# Substitutions in a minibinder against a DUF4253 domain-containing protein

The target is a bacterial DUF4253 domain-containing protein.

Target sequence: MDQEKSDALKKELESQPEPQLVPIDRFFDGNDDEGSIGCNLVPHPGIGLFRETLLSLLQRPDVTAVHALITELDPGDDAWPFSDTVVVTGAITPEALQTAIVDLQPDEVGPADPDALGTSLSQSDRSSALVAWWD

Starting minibinder: SVSEKEARELLEKYKARLRKLIKEDHKKFRINFRYAAFELYQLGLKEGLEELLEEAEKLIEEGEYESEEERERNERFLRKRREQLKEVLQ

Co-folded model of the target and the binder:
């Protein structure tokens, strides 16, 4: 884990109101902490598979952005910020998203609650956003 | 590799965090349990993982709740985690 990048990300997020959304490429930049996402999975499919699969969504014409919603900024000493929710904006359908990330074994894929996303996203993005959630 | 002393120190640190969080923020309690259990599992610390589960069960049972819904959510959460980890703890 790149500790300097983790500390920088945490410091940046501390200055922002909740809910804290991190662009998915930033979430994985320097992150090898399998506990940071999908940590309910036994066995864990690997931080590399999470990174590759979620970054690949950005190549889709029906996806405009992908964010990790940070649900625990500082889960422990020397830990990456924790996320149990990935937010996908664009025109992608829940069925297409479920298929695209099936190997990541999310517990739920479907429409986001717009009120849970805050105001960092436009009203249009919040209204159409999908989430993938790990319990 | 993790020494027996280091493993005990890590476990007690997680248990202390859970004791604090059960009184302050039930959502954060559940999140921090998931993280701690995952780390103990990755390190192969099966006895520590069982102790963590037992501590969390006790804290949830003895906890004070503002609503029945929050109590049931904690109980359901931990029941699911124990079932999930049952095979690992054999």
């Amino acid at each position: 884990m790149d500790q300097e990048k983790s500390d920088a990300l945490k410091k940046e997020l501390e200055s922002q109101p909740e809910p804290q959304l991190v662009p998915i490429d930033r979430f994985f930049d320097g992150n090898d902490d399998e506990g940071s996402i999908g940590c309910n999975l036994v066995p864990h499919p690997g931080i590399g598979l999470f990174r590759e699969t979620l970054l690949s969504l950005l190549q889709r014409p029906d996806v405009t952005a992908v964010h990790a919603l940070i649900t625990e900024l500082d889960p422990g000493d020397d830990a990456w910020p924790f996320s149990d929710t990935v937010v996908v904006t664009g025109a992608i359908t829940p069925e297409a998203l479920q298929t695209a990330i099936v190997d990541l074994q999310p517990d739920e894929v479907g429409p986001a609650d717009p009120d849970a996303l805050g105001t960092s996203l436009s009203q249009s993005d919040r209204s159409s956003a999908l989430v993938a959630w790990w319990d | 590799s993790v020494s027996e002393k280091e493993a005990r120190e890590l476990l007690e640190k997680y248990k202390a965090r859970l004791r604090k969080l059960i009184k302050e923020d039930h959502k954060k309690f559940r999140i921090n349990f998931r993280y701690a259990a995952f780390e103990l599992y990755q390190l192969g610390l099966k006895e520590g993982l069982e102790e963590l589960l037992e501590e969390a069960e006790k804290l949830i049972e003895e906890g004070e709740y503002e609503s029945e819904e929050e109590r049931e959510r904690n109980e359901r959460f931990l029941r699911k985690r124990r079932e999930q980890l049952k095979e690992v703890l054999q």

All structures and binding effects described here, however reasonable they look, are computed rather than measured.

## Trial 1: Lys28Tyr

Lys28Tyr, in the binder's second helix, brings a large predicted loss against the starting design. The lysine only grazes target Glu72, yet with tyrosine the binder cannot be placed reliably on the target. So slight a contact hardly explains this, although a bulky ring may fit poorly here.

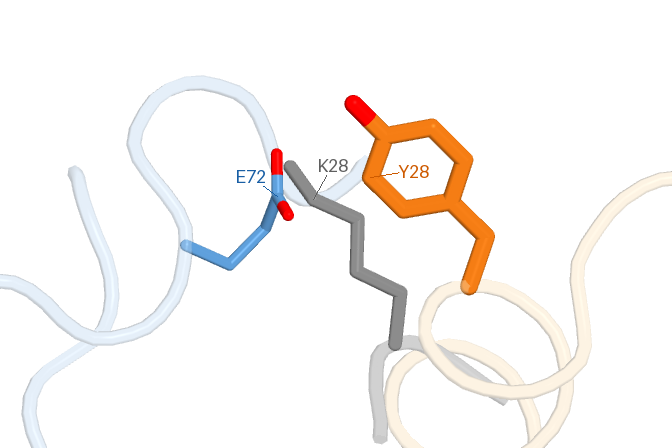
Lys28Tyr near target Glu72, with the old side chain gray, the new one orange and target residues blue. The close-ups each come from a single predicted structure, whose polar contacts are dashed; the description keeps to bonds found in a majority of the models.

## Trial 2: Arg17Lys

Arg17Lys, in helix 1, is predicted to improve binding, and this variant becomes the incumbent. Arginine hydrogen-bonds to the backbone of target Pro75, whereas lysine reaches the backbones of both Asp74 and Pro75. The added bond may outweigh the packing lost between binder Tyr35 and target Asp33, and between binder Gln84 and target Val42.

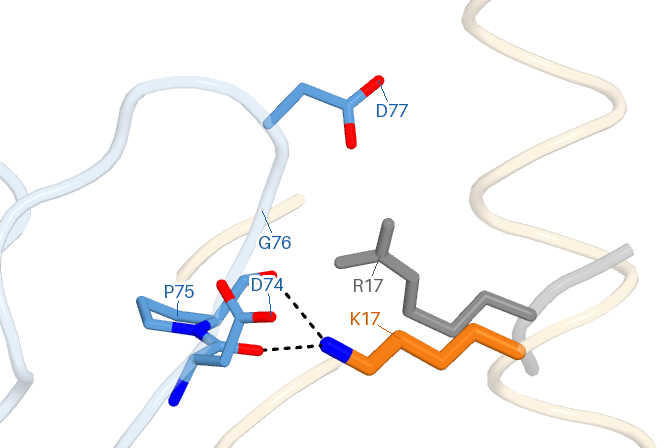
Arg17Lys beside target Asp74, Pro75, Gly76 and Asp77.

## Trial 3: Asn32Glu

With Asn32Glu in helix 2, predicted affinity decreases, so asparagine stays. Its amide hydrogen-bonds to target Glu72 and rests against it, while glutamate finds no lasting partner, plausibly because the two carboxylates repel. Binder Lys13 also loses its salt bridge to target Asp77, and binder Lys17 its bond to target Asp74.

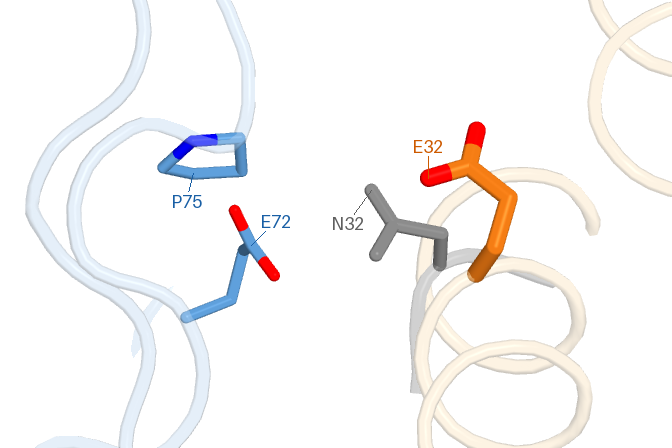
Asn32Glu with target Glu72 and Pro75.

## Trial 4: Tyr14Arg

Tyr14Arg, in helix 1, gives a large predicted gain and is carried forward. Tyrosine has no stable contact with the target, but arginine forms a salt bridge with its Asp77. A long, positive side chain appears to suit this acidic loop, even though binder Lys17 gives up its backbone bond to target Pro75.

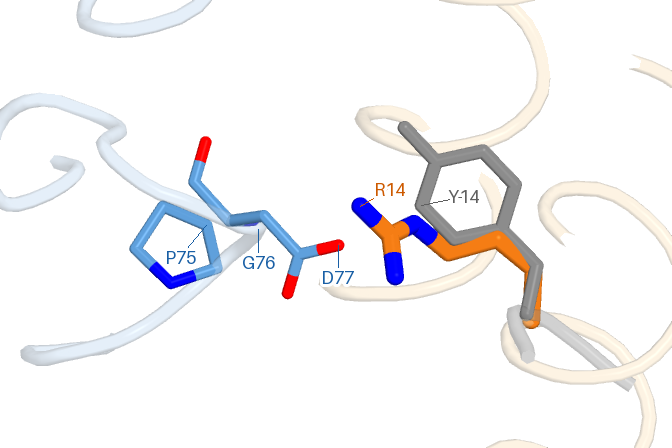
Tyr14Arg next to target Pro75, Gly76 and Asp77.

## Trial 5: Arg34Lys

Arg34Lys, in helix 2, ranks higher and joins the incumbent. Lysine keeps the hydrogen bond to the backbone of target Trp134 and the packing against Asp135, but lacks arginine's salt bridge to target Asp84. Binder Tyr35 meanwhile settles back against target Asp33. Perhaps the slimmer side chain lets the helix seat better.

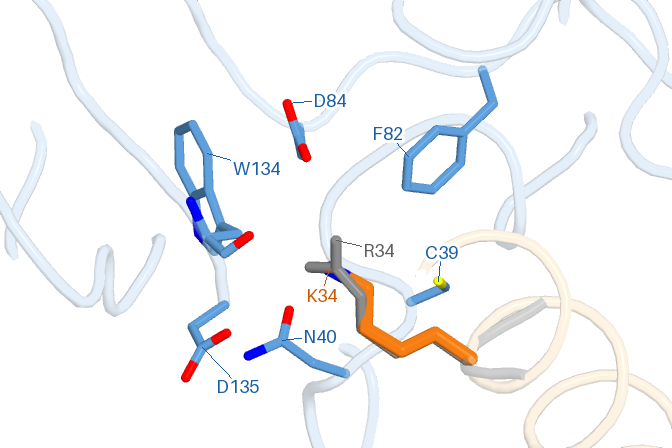
Arg34Lys among target Cys39, Phe82, Asp84, Trp134 and Asp135.

## Trial 6: Arg14Tyr, Lys80Arg and Arg81Leu

Arg14Tyr in helix 1, with Lys80Arg and Arg81Leu in helix 4, is predicted to impair binding severely, and none is kept. Position 14 loses its salt bridge to target Asp77, and leucine at 81 cannot maintain the bond to the backbone of target Asp135. Binder Arg80 still pairs with Asp135, but no longer with target Asp107, and binder Phe38 shifts its packing. Reversing trial 4 probably contributes, though the effects are not separated.

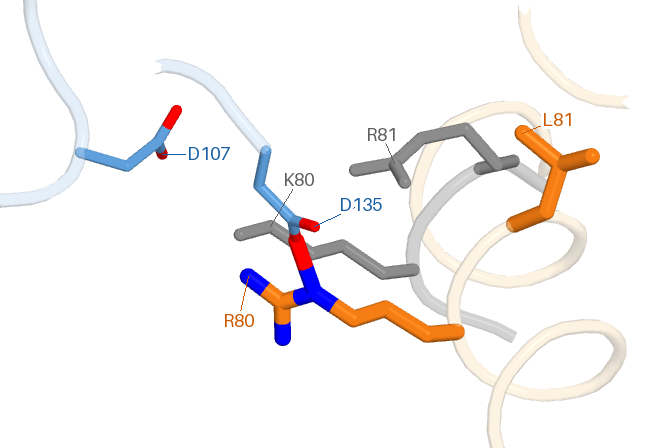
Lys80Arg and Arg81Leu with target Asp107 and Asp135.

## Trial 7: Lys28Thr

Lys28Thr is predicted to be harmless but offers no gain, so the incumbent stands. In the incumbent, this lysine bonds to the backbone of target Thr71 and forms a salt bridge with Glu72, which threonine merely brushes. Those bonds seem dispensable, suggesting that trial 1 reflects tyrosine's bulk more than the missing charge.

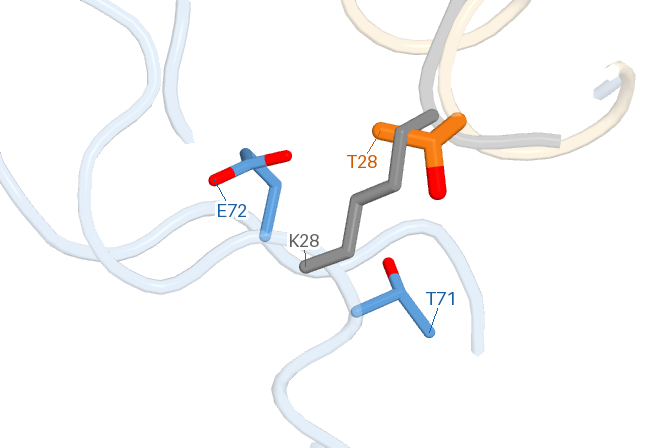
Lys28Thr beside target Thr71 and Glu72.

## Trial 8: Phe38Asp

Phe38Asp, in helix 2, ranks far lower and is dropped. The phenyl ring lies across target Glu34, Gly35, Cys39 and His44. Aspartate retains only the Cys39 packing and puts a negative charge near Glu34, so the likely cost combines lost nonpolar surface with repulsion.

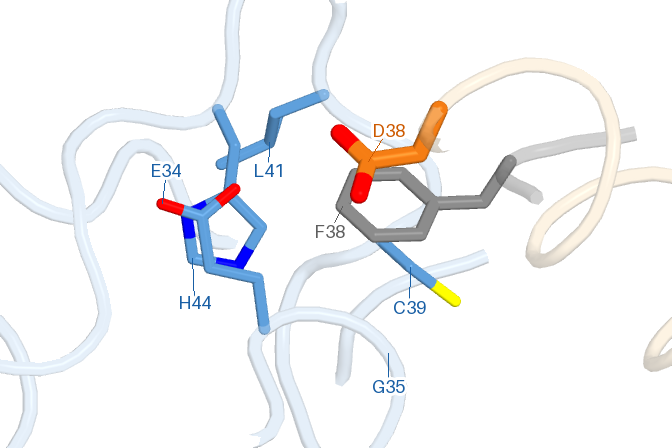
Phe38Asp among target Glu34, Gly35, Cys39, Leu41 and His44.

## Trial 9: Lys17Leu

Lys17Leu is predicted to be harmful, and lysine remains. Leucine has no side-chain donor to replace the hydrogen bond to the backbone of target Asp74. The salt bridge from binder Arg14 to target Asp77 also disappears, along with some helix 2 packing, so a donor at 17 may help hold its neighbours in place.

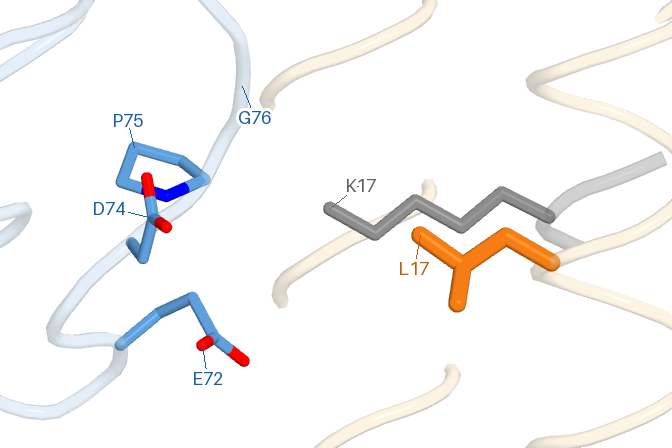
Lys17Leu near target Glu72, Asp74, Pro75 and Gly76.

## Trial 10: Gln42Lys, Arg73Ile and Gln84Asn

Combining Gln42Lys in helix 2 with Arg73Ile and Gln84Asn in helix 4 leaves predicted affinity about level, and the incumbent is retained. At target Glu34, binder Lys42 replaces a hydrogen bond with a salt bridge. Position 73 loses its bridge to target Asp135 as binder Arg81 gains one, and binder Lys80 lets go of target Asp107. Either amide at 84 only skims target Asn40 and Val42. These changes may cancel, or each may matter little.

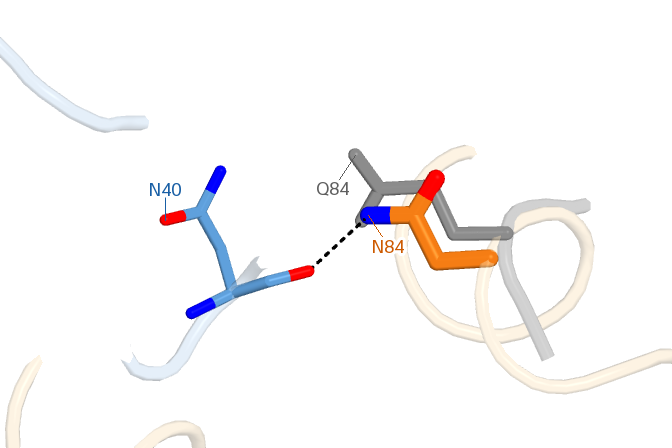
Gln84Asn beside target Asn40.

## Trial 11: Glu4Lys

Glu4Lys, early in helix 1, ranks about the same and is not adopted. Neither side chain engages the target steadily, so reversing a charge away from the interface seems to offer little, even against an acidic site.

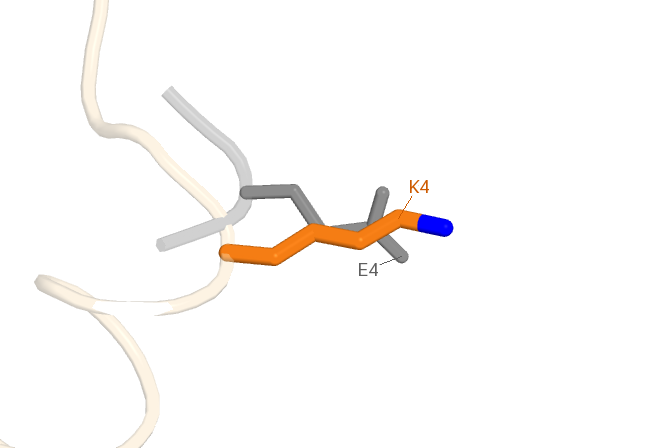
Glu4Lys, with no target residue close enough to be drawn.

## Trial 12: Tyr35Gln

A large predicted loss follows Tyr35Gln in helix 2, so tyrosine is kept. It hydrogen-bonds to target Asp33 and nestles against Asp33, Gly35, Pro75, Gly76 and Ala79. With glutamine, no dependable binding arrangement emerges. An amide can form hydrogen bonds, but presumably cannot replace a ring that spans separate stretches of the target.

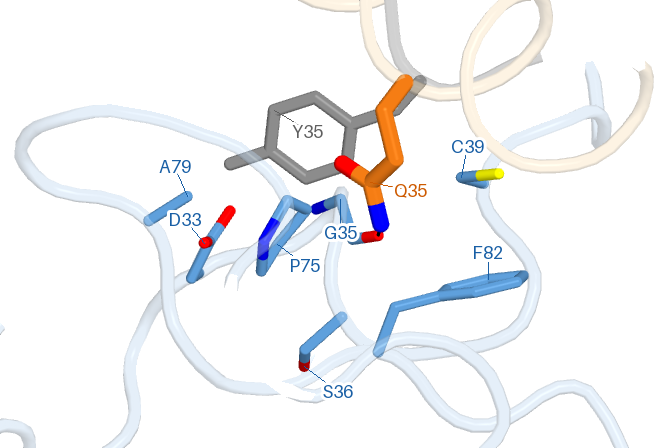
Tyr35Gln among target Asp33, Gly35, Pro75, Ala79 and Phe82.

## Trial 13: Lys17Arg, Lys80His and Leu85Tyr

Lys17Arg in helix 1, together with Lys80His and Leu85Tyr in helix 4, is predicted to be helpful, and all three enter the incumbent. Binder Arg17 now bonds to the backbones of target Asp74, Pro75 and Gly76. Binder His80 trades lysine's salt bridges for a hydrogen bond to target Asp135, and Tyr85 leans on target Val42, which leucine scarcely reaches. Binder Arg81 also takes over from Arg73 in pairing with target Asp135.

No single substitution can take the credit. Arginine at 17 ranks below lysine in trial 2, so it may suit its new surroundings or simply be carried by the other changes.

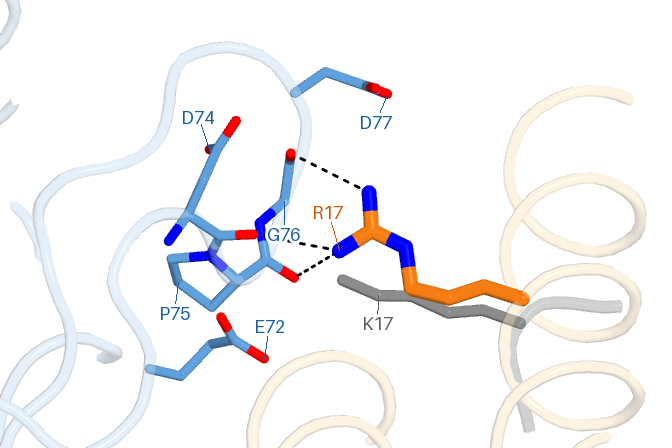
Lys17Arg beside target Asp74, Pro75, Gly76 and Asp77.

## Trial 14: Ile31His, Asn32His and Arg81His

With Ile31His and Asn32His in helix 2 and Arg81His in helix 4, the design ranks lower and is set aside. Binder His31 gains a hydrogen bond to target Glu72 but loses isoleucine's contact with Phe82, while binder His32 preserves asparagine's contacts. At 81, histidine keeps the backbone bond to target Asp135 without the salt bridge. Either the lost hydrophobic contact or the lost charge could be responsible.

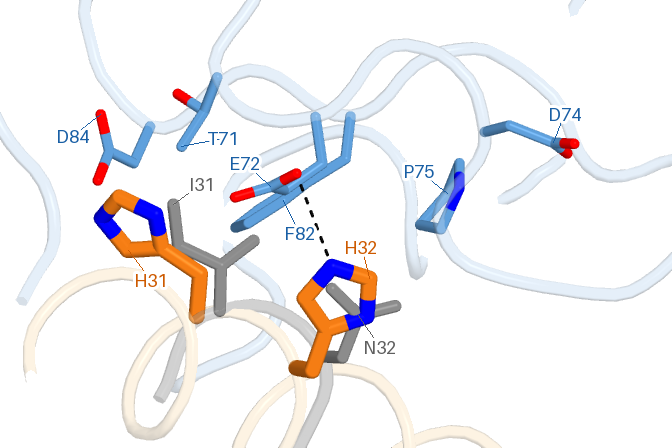
Ile31His and Asn32His near target Thr71, Glu72, Pro75 and Phe82.

## Trial 15: Tyr41Phe

Tyr41Phe, in helix 2, is predicted to impair binding and is not kept. Both rings sit against target Val42, so the contacts do not explain why removing the hydroxyl matters.

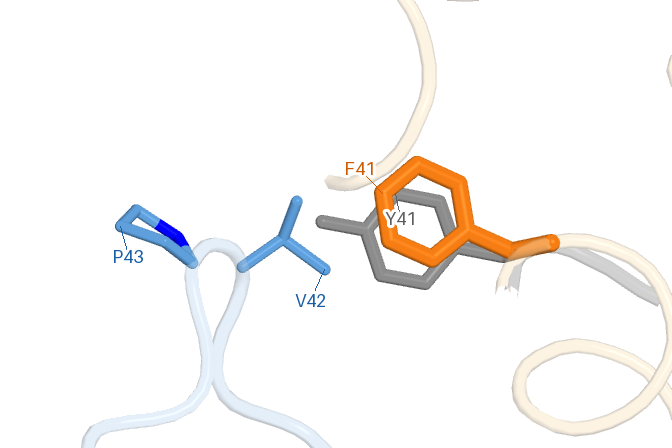
Tyr41Phe with target Val42 and Pro43.

## Trial 16: Gln84Asn

On its own, Gln84Asn is predicted to be neutral, and glutamine stays. In the incumbent it bonds to the backbones of target Cys39 and Asn40 and lies against Asn40 and Val42. The shorter asparagine makes only glancing contact, which suggests that these interactions contribute little.

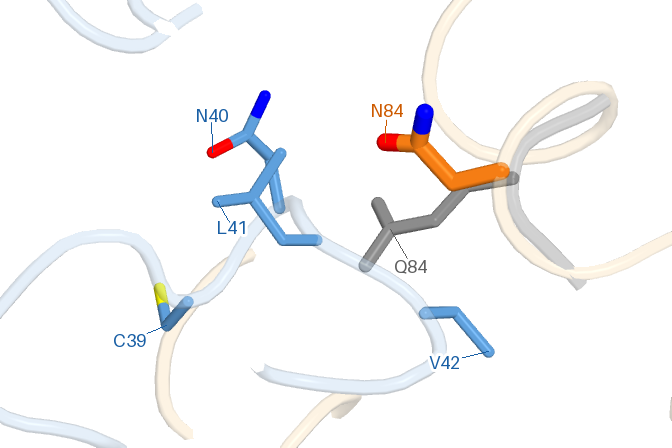
Gln84Asn alongside target Cys39, Asn40, Leu41 and Val42.

## Trial 17: Arg81Lys

Arg81Lys produces a predicted loss, leaving the incumbent in place. Lysine holds the backbone bond to target Asp135 but not the salt bridge, and binder Gln84 loses its bond to target Cys39. Arginine's longer, forked side chain may engage backbone and carboxylate together, which neither lysine nor the histidine of trial 14 does.

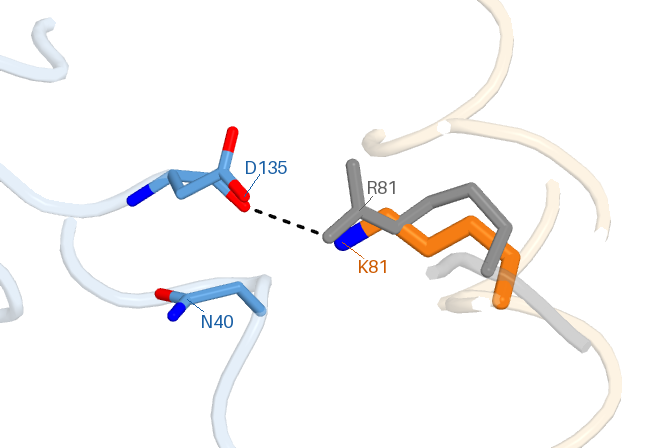
Arg81Lys near target Asn40 and Asp135.

## Trial 18: Glu50Lys

After Glu50Lys in helix 3, predicted affinity is essentially unchanged, and the substitution is not taken up. Neither residue has a persistent target contact. Binder Arg14 and Tyr35 stop touching target Gly76, at no apparent cost.

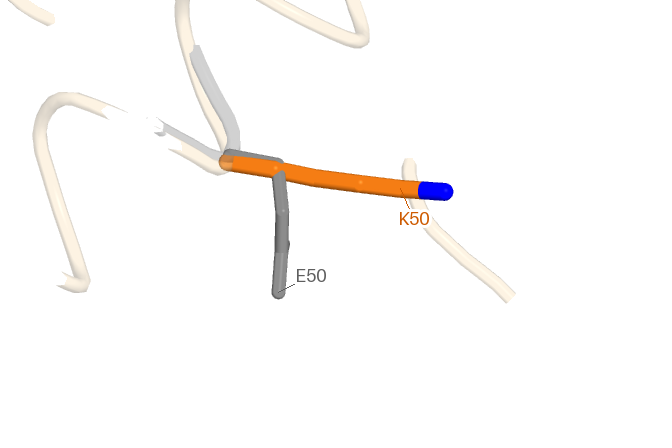
Glu50Lys, with no target residue near enough to show.

## The final design and what the target favors

The best design is the incumbent from trial 13, which ranks far higher than the start and has a confidently predicted interface. It carries Tyr14Arg, Arg34Lys, Lys80His and Leu85Tyr, with position 17 back at arginine.

Final sequence: SVSEKEARELLEKRKARLRKLIKEDHKKFRINFKYAAFELYQLGLKEGLEELLEEAEKLIEEGEYESEEERERNERFLRHRREQYKEVLQ

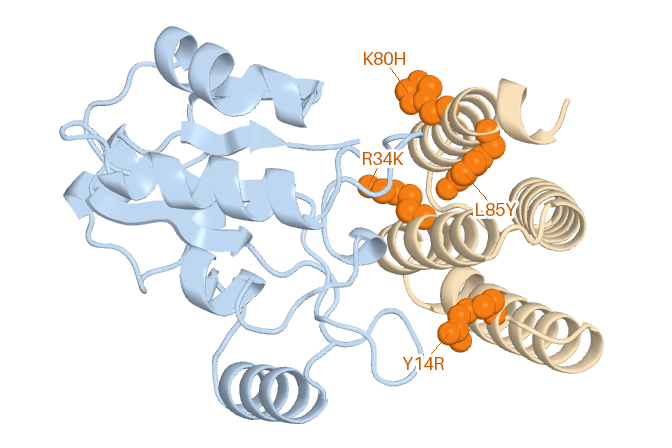
The final complex, with the target pale blue, the binder pale orange and side chains that differ from the start as orange spheres.

The predictions favor an aromatic centre on helix 2, with binder Tyr35 spanning target Asp33 and Pro75, Phe38 covering the patch around target Cys39, and Tyr41, hydroxyl included, against target Val42. Around it they favor well-placed positive side chains: Arg14 at target Asp77, lysine or arginine at 17 along the neighbouring target backbone, lysine at 34, and Arg81 at target Asp135. A neutral hydrogen-bonding residue suits position 32, while binder Ile31, His80 and Tyr85 have support only from combined substitutions.

Binder positions 4 and 50 tolerate charge reversal, 28 accepts threonine and 84 accepts asparagine, all without predicted benefit. The predictions argue against acids at 32 or 38, where they face target glutamates, and against tyrosine at 28, leucine at 17 or removal of the central aromatic rings.